# Tuning a minibinder against a clostridial YlxR family protein

The starting design was an 83-residue helical minibinder, modelled with its first two helices against a YlxR family protein from Clostridia.

Target: MPRIKKIPKRICVGCKETKNKKEMIRIVRTPDGEVKIDITGKMSGRGAYICRSKECLQTALAGKYLERALQVELPQDLAVDLEKMILGESS

Starting binder: LSKRERKLNRLVSYLRVMVRLAENDMKKGSSRRKLETDYKFVRFRYNELKRFVKKYGSSPEAEYQLREGKRVLKRLKRAIKAQ

Predicted complex (target, then binder):
Amino acid sequence: MPRIKKIPKRICVGCKETKNKKEMIRIVRTPDGEVKIDITGKMSGRGAYICRSKECLQTALAGKYLERALQVELPQDLAVDLEKMILGESS
Amino acid sequence: LSKRERKLNRLVSYLRVMVRLAENDMKKGSSRRKLETDYKFVRFRYNELKRFVKKYGSSPEAEYQLREGKRVLKRLKRAIKAQ
């Protein structure tokens, strides 16, 4: 029997730290060139990851980190959708 | 939509998100350090949108968001000073 599987790790494009990918939000560029938030983790395409935190979102949006990681122009709604996921409904 | 219009809409969205994140921190009574970070990011996106609008033209949505950005920058300065 193989040893315990390694937990997959990815680099957050915001804070640049390596973390378990299950703790992060995956943004994917699909083969069709669309940019989507991958809630299931099963979408096809190249992924970029950010921590589920305001600070990492702020940093990723301030830089070109997501655009560089995905090599595509970001849709206008992506920033709003990410903010909603991290903050939930405004209180 | 043209490439210019898509960029305008994207820049408006970025500033809107930075403003909402800063407002959330102010509502929660976040630390001075967090508020200073919020100020930096709102200012960056405010100036970026303002430059783009000056060069390429505005929209009602961009004007609204610039007013909100300016208001939030003033509120952040006051909140940071009060700490």

Every structure and outcome here was computed, not measured.

Binder helix 1 laid Y14, V17, M18 and L21 across a patch that included target L61, A79, V80 and L87. Around it, binder R6, R10, R20 and D25 formed salt bridges with target E73, E67, E83 and K54, respectively. From helix 2, F41 and F44 rested against target A62, and D38 hydrogen-bonded to target Q58.

## 1. Q to N at position 83

I'd call Q to N at binder position 83 neutral for predicted binding. Neither amide made lasting contact with the target from this terminal position, and the starting design stayed.

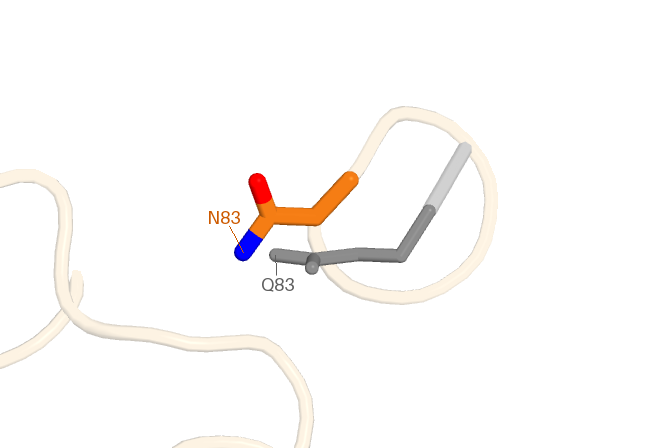
Q to N at binder position 83, with the old side chain gray and the new one orange; target residues, blue in these close-ups, are too distant to appear. Each close-up shows one of several predicted models, with close polar atoms joined by dashes; the text follows the consensus of the predictions, so the two can differ.

## 2. N to Y at position 24

With N to Y at position 24, the mutant was predicted to bind better than the starting design. Both side chains met target L87, but an aromatic ring probably covered that leucine better than a small amide. Binder Y14 also gained a hydrogen bond to target E67. Y24 was carried forward.

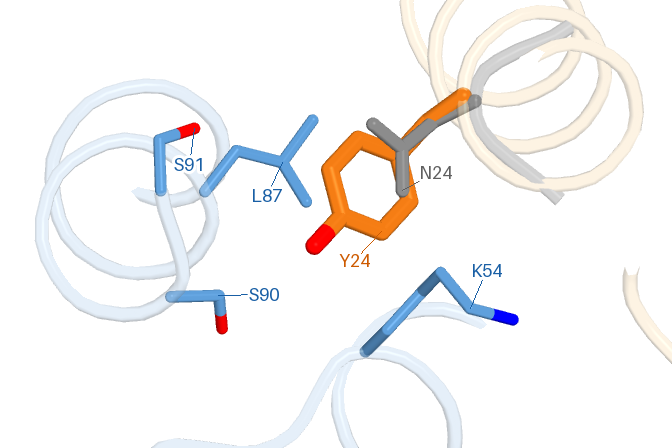
N to Y at position 24, beside target K54 and L87.

## 3. E to K at position 48

Predicted binding after E to K at position 48 was greatly improved, and K48 was kept. Neither residue held a contact with the target from this spot on helix 2. Binder R10 newly leaned against target E73, but that hardly explained so large a gain.

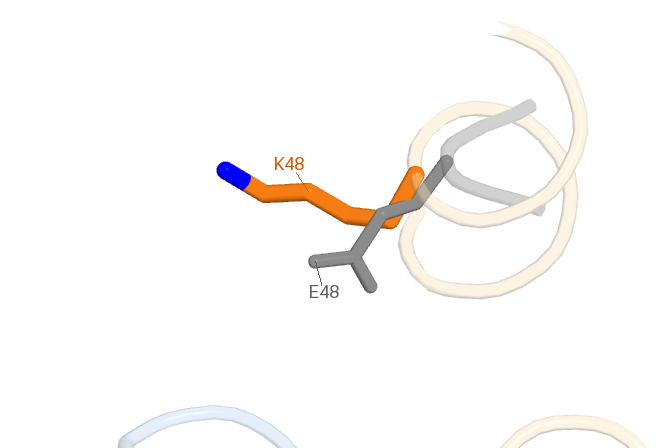
E to K at position 48, with no target residue near enough to draw.

## 4. Substitutions at 16, 21, 24 and 34

The model said R to N at position 16, L to Q at 21, Y to F at 24 and K to Q at 34 together weakened the interface severely. No reliable bound arrangement emerged. L21 had nestled among target K54, Q58, E83 and L87, so a polar amide there was one suspect, though nothing isolated it.

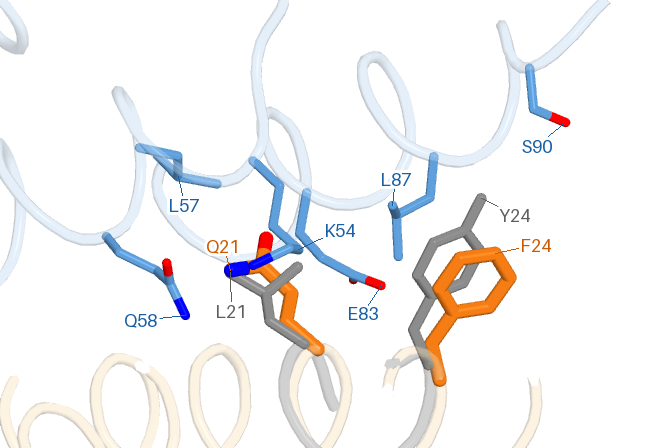
L to Q at 21 and Y to F at 24, overlaid on the earlier pose near target K54, Q58, E83 and L87.

## 5. Substitutions at 6, 18, 34 and 38

I'd call R to S at position 6, M to K at 18, K to E at 34 and D to E at 38 a heavy loser for predicted binding. The model could not place this mutant with confidence. Serine could not replace R6's salt bridge to target E73, and lysine brought a charge where M18 had covered target L61 and A62. Either could have contributed.

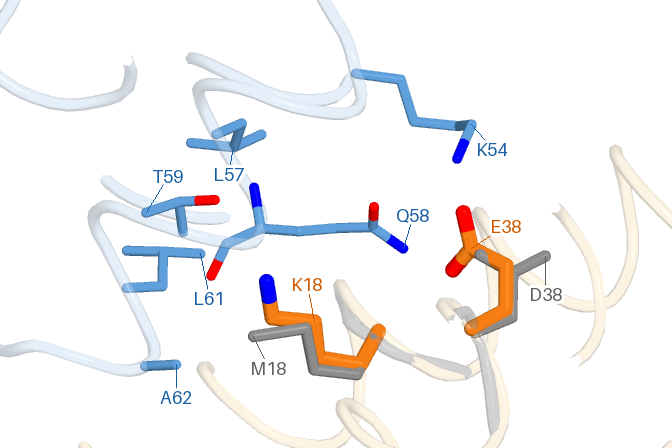
M to K at 18 and D to E at 38, superimposed on the earlier pose near target K54, Q58, L61 and A62.

## 6. Substitutions at 21, 45, 53 and 61

With L to F at position 21, R to H at 45, V to A at 53 and E to R at 61, predicted binding rose above the best design so far. On helix 1, F21 kept leucine's partners and also reached target L57. H45 rested on target L61, giving up arginine's backbone hydrogen bonds, while binder V17 lost touch with that leucine. Binder A53 stayed clear of the target, and binder R61 only grazed target Q76.

Fuller packing by F21 was my best guess, but the credit belonged to the set. All four were carried forward.

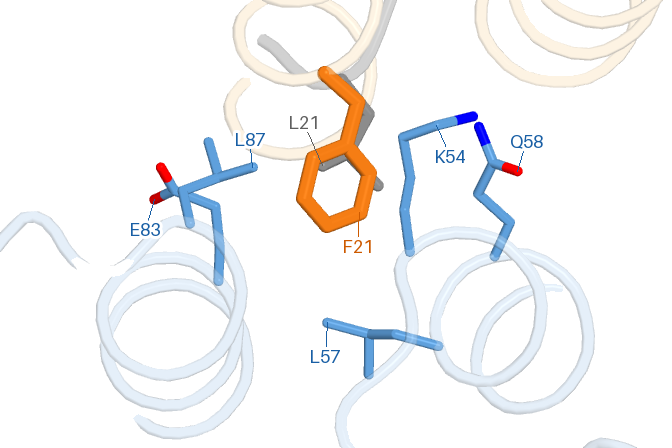
L to F at position 21, among target K54, L57, Q58, E83 and L87.

## 7. V to I at position 17

Predicted binding after V to I at position 17 was reduced. Isoleucine met the same target A79, V80 and E83, but binder N9 lost its hydrogen bond to target Q76, and R10 came off target L74. The extra carbon may have nudged helix 1 out of a snug fit. V17 stayed.

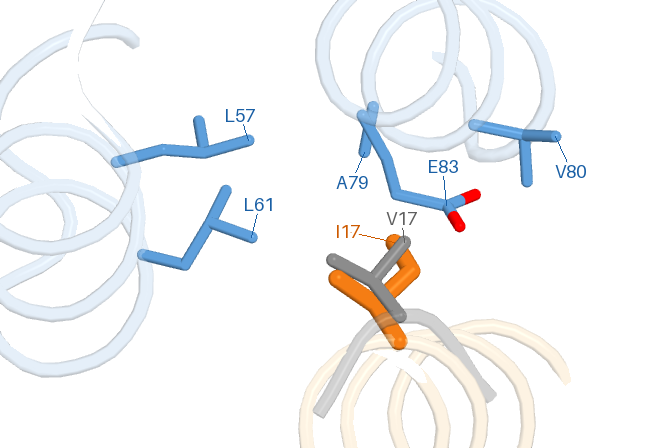
V to I at position 17, facing target A79, V80 and E83.

## 8. Substitutions at 18, 34, 38 and 61

The model said M to R at position 18, K to R at 34, D to Y at 38 and R to Y at 61 weakened the interface sharply. R18 hydrogen-bonded to the backbone of target Q58 but abandoned target L61. Y38 lost aspartate's salt bridge to target K54 and its hydrogen bond to Q58, while R34 put a positive charge near that same lysine. Binder Y61 contacted nothing steadily. Lost hydrophobic cover and poorer charge pairing probably outweighed a new bridge from binder R16 to target E83.

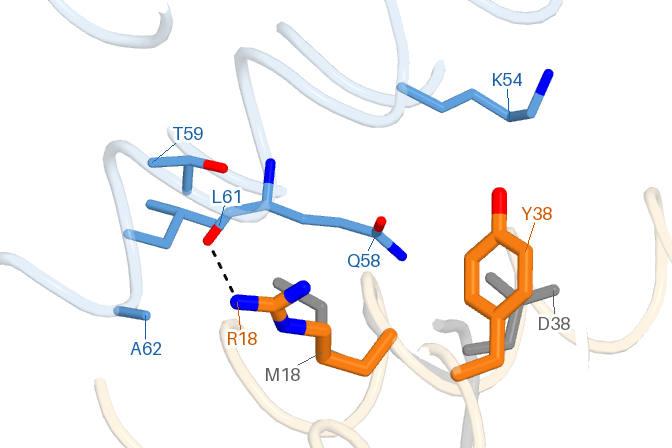
M to R at 18 and D to Y at 38, near target K54, Q58 and L61.

## 9. Substitutions at 16, 21, 38 and 41

I'd call R to Y at position 16, F to M at 21, D to E at 38 and F to V at 41 a big loser for predicted binding. Y16 settled against target V80, and E38 preserved aspartate's polar contacts. However, M21 no longer reached target L87, and V41 lost target T59 and A62. Giving up two rings plausibly thinned the packing, though no single substitution could be blamed.

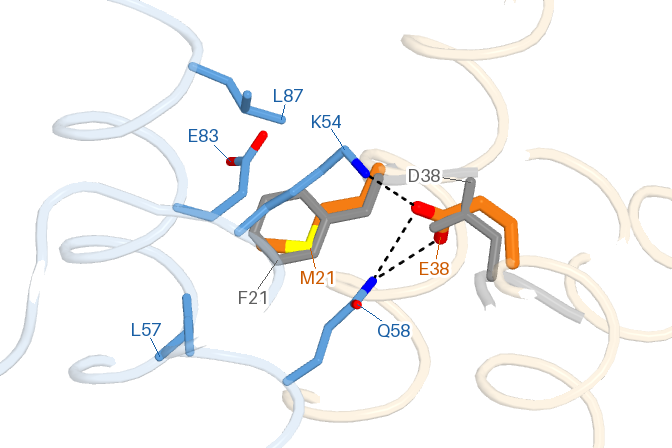
F to M at 21 and D to E at 38, near target K54, Q58 and L87.

## 10. R to Y at position 10

With R to Y at position 10, the mutant was predicted to bind less well than the best design so far. Arginine had bridged target E67 and E73 while lying against L74. Tyrosine merely brushed target K64 and Q76, which suggested that this acidic corner wanted a long, positive side chain.

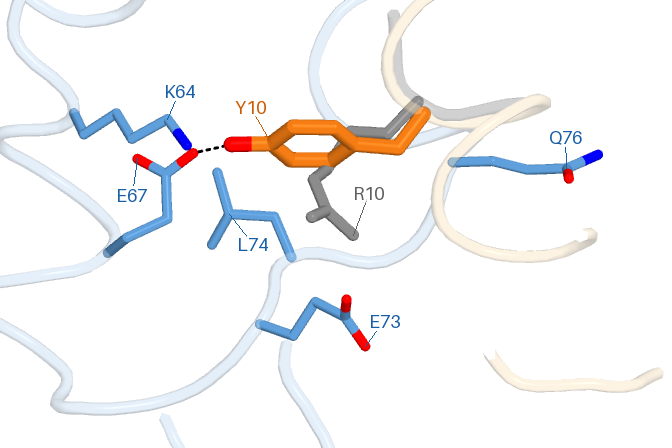
R to Y at position 10, near target E67, E73 and L74.

## 11. K to H at position 48

Predicted binding after K to H at position 48 was about unchanged, so K48 stayed. Lysine had by now come near the like-charged target K64, whereas histidine made no lasting contact. Since either served, the gain in mutant 3 may have come mainly from removing glutamate.

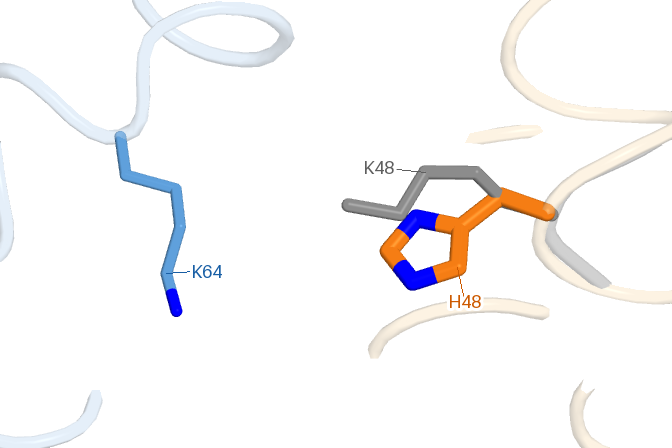
K to H at position 48, near target K64.

## 12. F to N at position 21

The model said F to N at position 21 weakened the interface drastically, leaving no dependable pose. A short amide presumably could not fill the space between target L57, L87 and their neighbours. This lone substitution also strengthened the suspicion against Q21 in mutant 4.

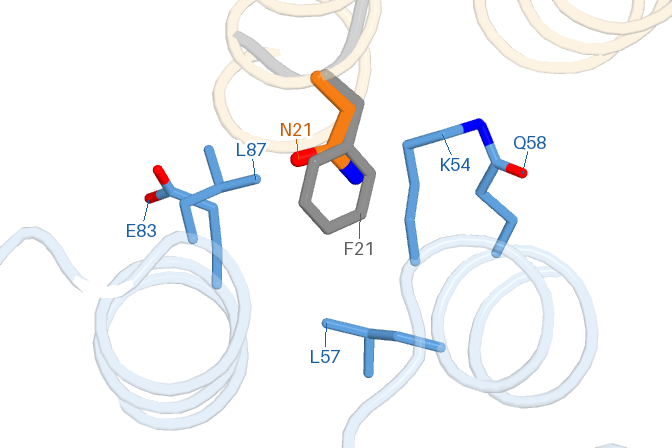
F to N at position 21, placed on the earlier pose among target K54, L57, Q58, E83 and L87.

## 13. Substitutions at 10, 20, 41 and 44

I'd call R to H at positions 10 and 20, F to L at 41 and F to M at 44 a major loser for predicted binding. The histidines still touched target L74 and E83, respectively, but the arginines' salt bridges were gone. L41 let go of target T59 and A62, while M44 stayed on A62. A new bridge from binder K34 to target E55 apparently could not compensate.

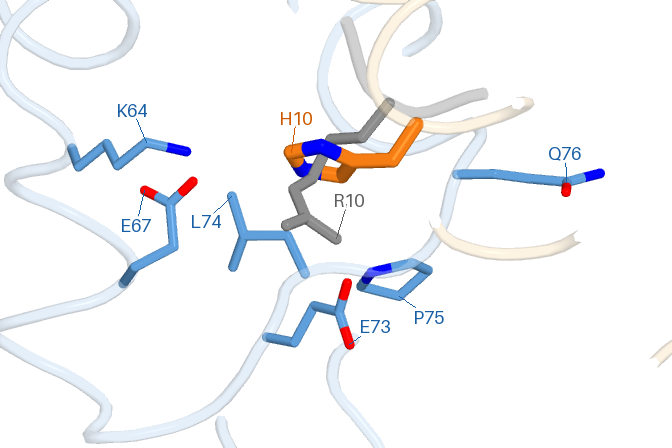
R to H at position 10, beside target E67, E73 and L74.

## 14. R to D at position 61

With R to D at binder position 61, predicted binding was level with the best design so far, which stayed. Only a glancing contact with target Q76 disappeared. Tolerance of a charge reversal on helix 3 suggested that R61 had contributed little to mutant 6.

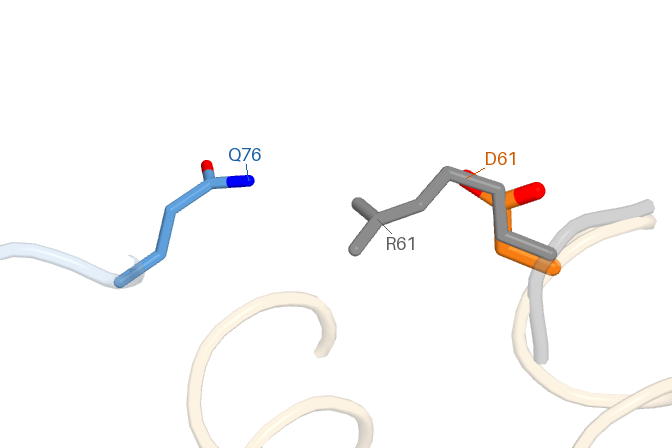
R to D at binder position 61, near target Q76.

## 15. R to Q at position 16

Predicted binding after R to Q at position 16 was greatly reduced. Arginine had only skimmed target V80, yet the binder shifted, leaving Q16 faintly touching target I39. The old contact did not explain this. Attraction to nearby target E83 was a possibility, and mutants 4 and 9 had also lost this arginine.

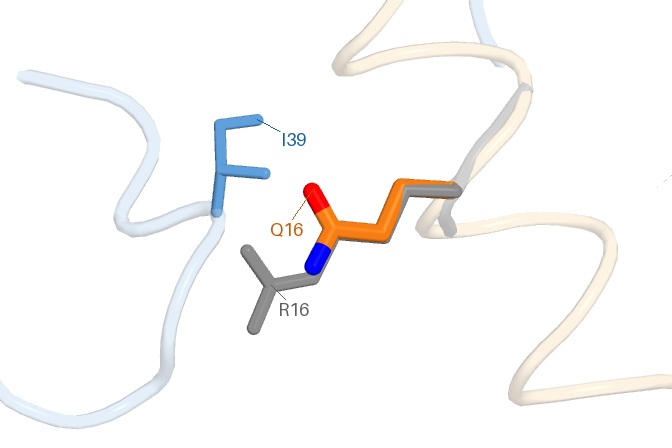
R to Q at position 16 near target I39, with the old binder overlaid on the new pose.

## 16. Substitutions at 14, 18, 44 and 48

The model said Y to V at position 14, M to L at 18, F to V at 44 and K to E at 48 weakened the interface greatly. V14 lost target A79, L18 lost target L61, and V44 fell short of target A62, although binder H45 now reached it. Shorter side chains probably left gaps, but E48, while making no contact, also undid the gain-producing substitution of mutant 3.

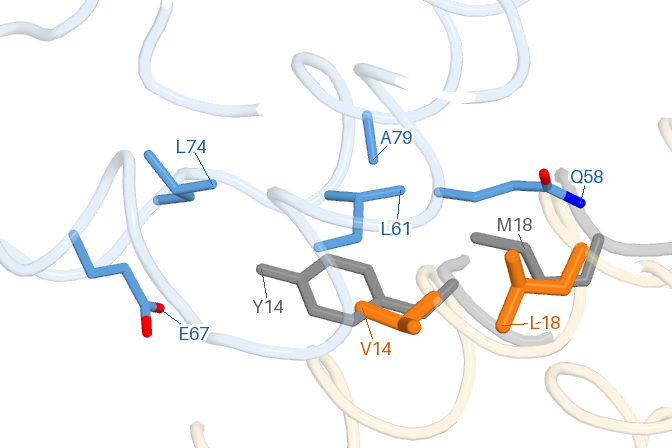
Y to V at 14 and M to L at 18, near target Q58, L61 and A79.

## What the target wants from a binder

The best design overall was mutant 6, carrying F21, Y24, H45, K48, A53 and R61. It had a confidently modelled interface and was predicted to bind far better than the start.

Final binder: LSKRERKLNRLVSYLRVMVRFAEYDMKKGSSRRKLETDYKFVRFHYNKLKRFAKKYGSSPRAEYQLREGKRVLKRLKRAIKAQ

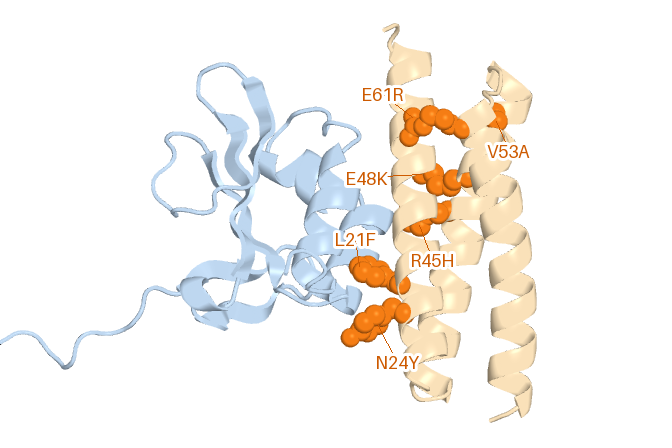
The final complex, with the target pale blue, the binder pale orange and the side chains changed from the start as orange spheres.

The predictions favored a well-filled hydrophobic centre: binder F21 against target L57 and L87, Y24 over L87, and compact V17 against A79 and V80. Binder Y14 and M18 covered target L61, and F41 and F44 covered target A62, though these four were only changed in groups.

At the rim, they favored binder R10 between target E67 and E73, and R16 despite its slight contact. Grouped substitutions also pointed, less firmly, to keeping R6 and R20 opposite target E73 and E83, and an acid at binder position 38 opposite target K54. Binder positions 61 and 83 tolerated change.

The predictions disfavored a polar amide at binder position 21, extra bulk at 17, glutamate at 48, and probably charged or shorter side chains over target L61 and A62.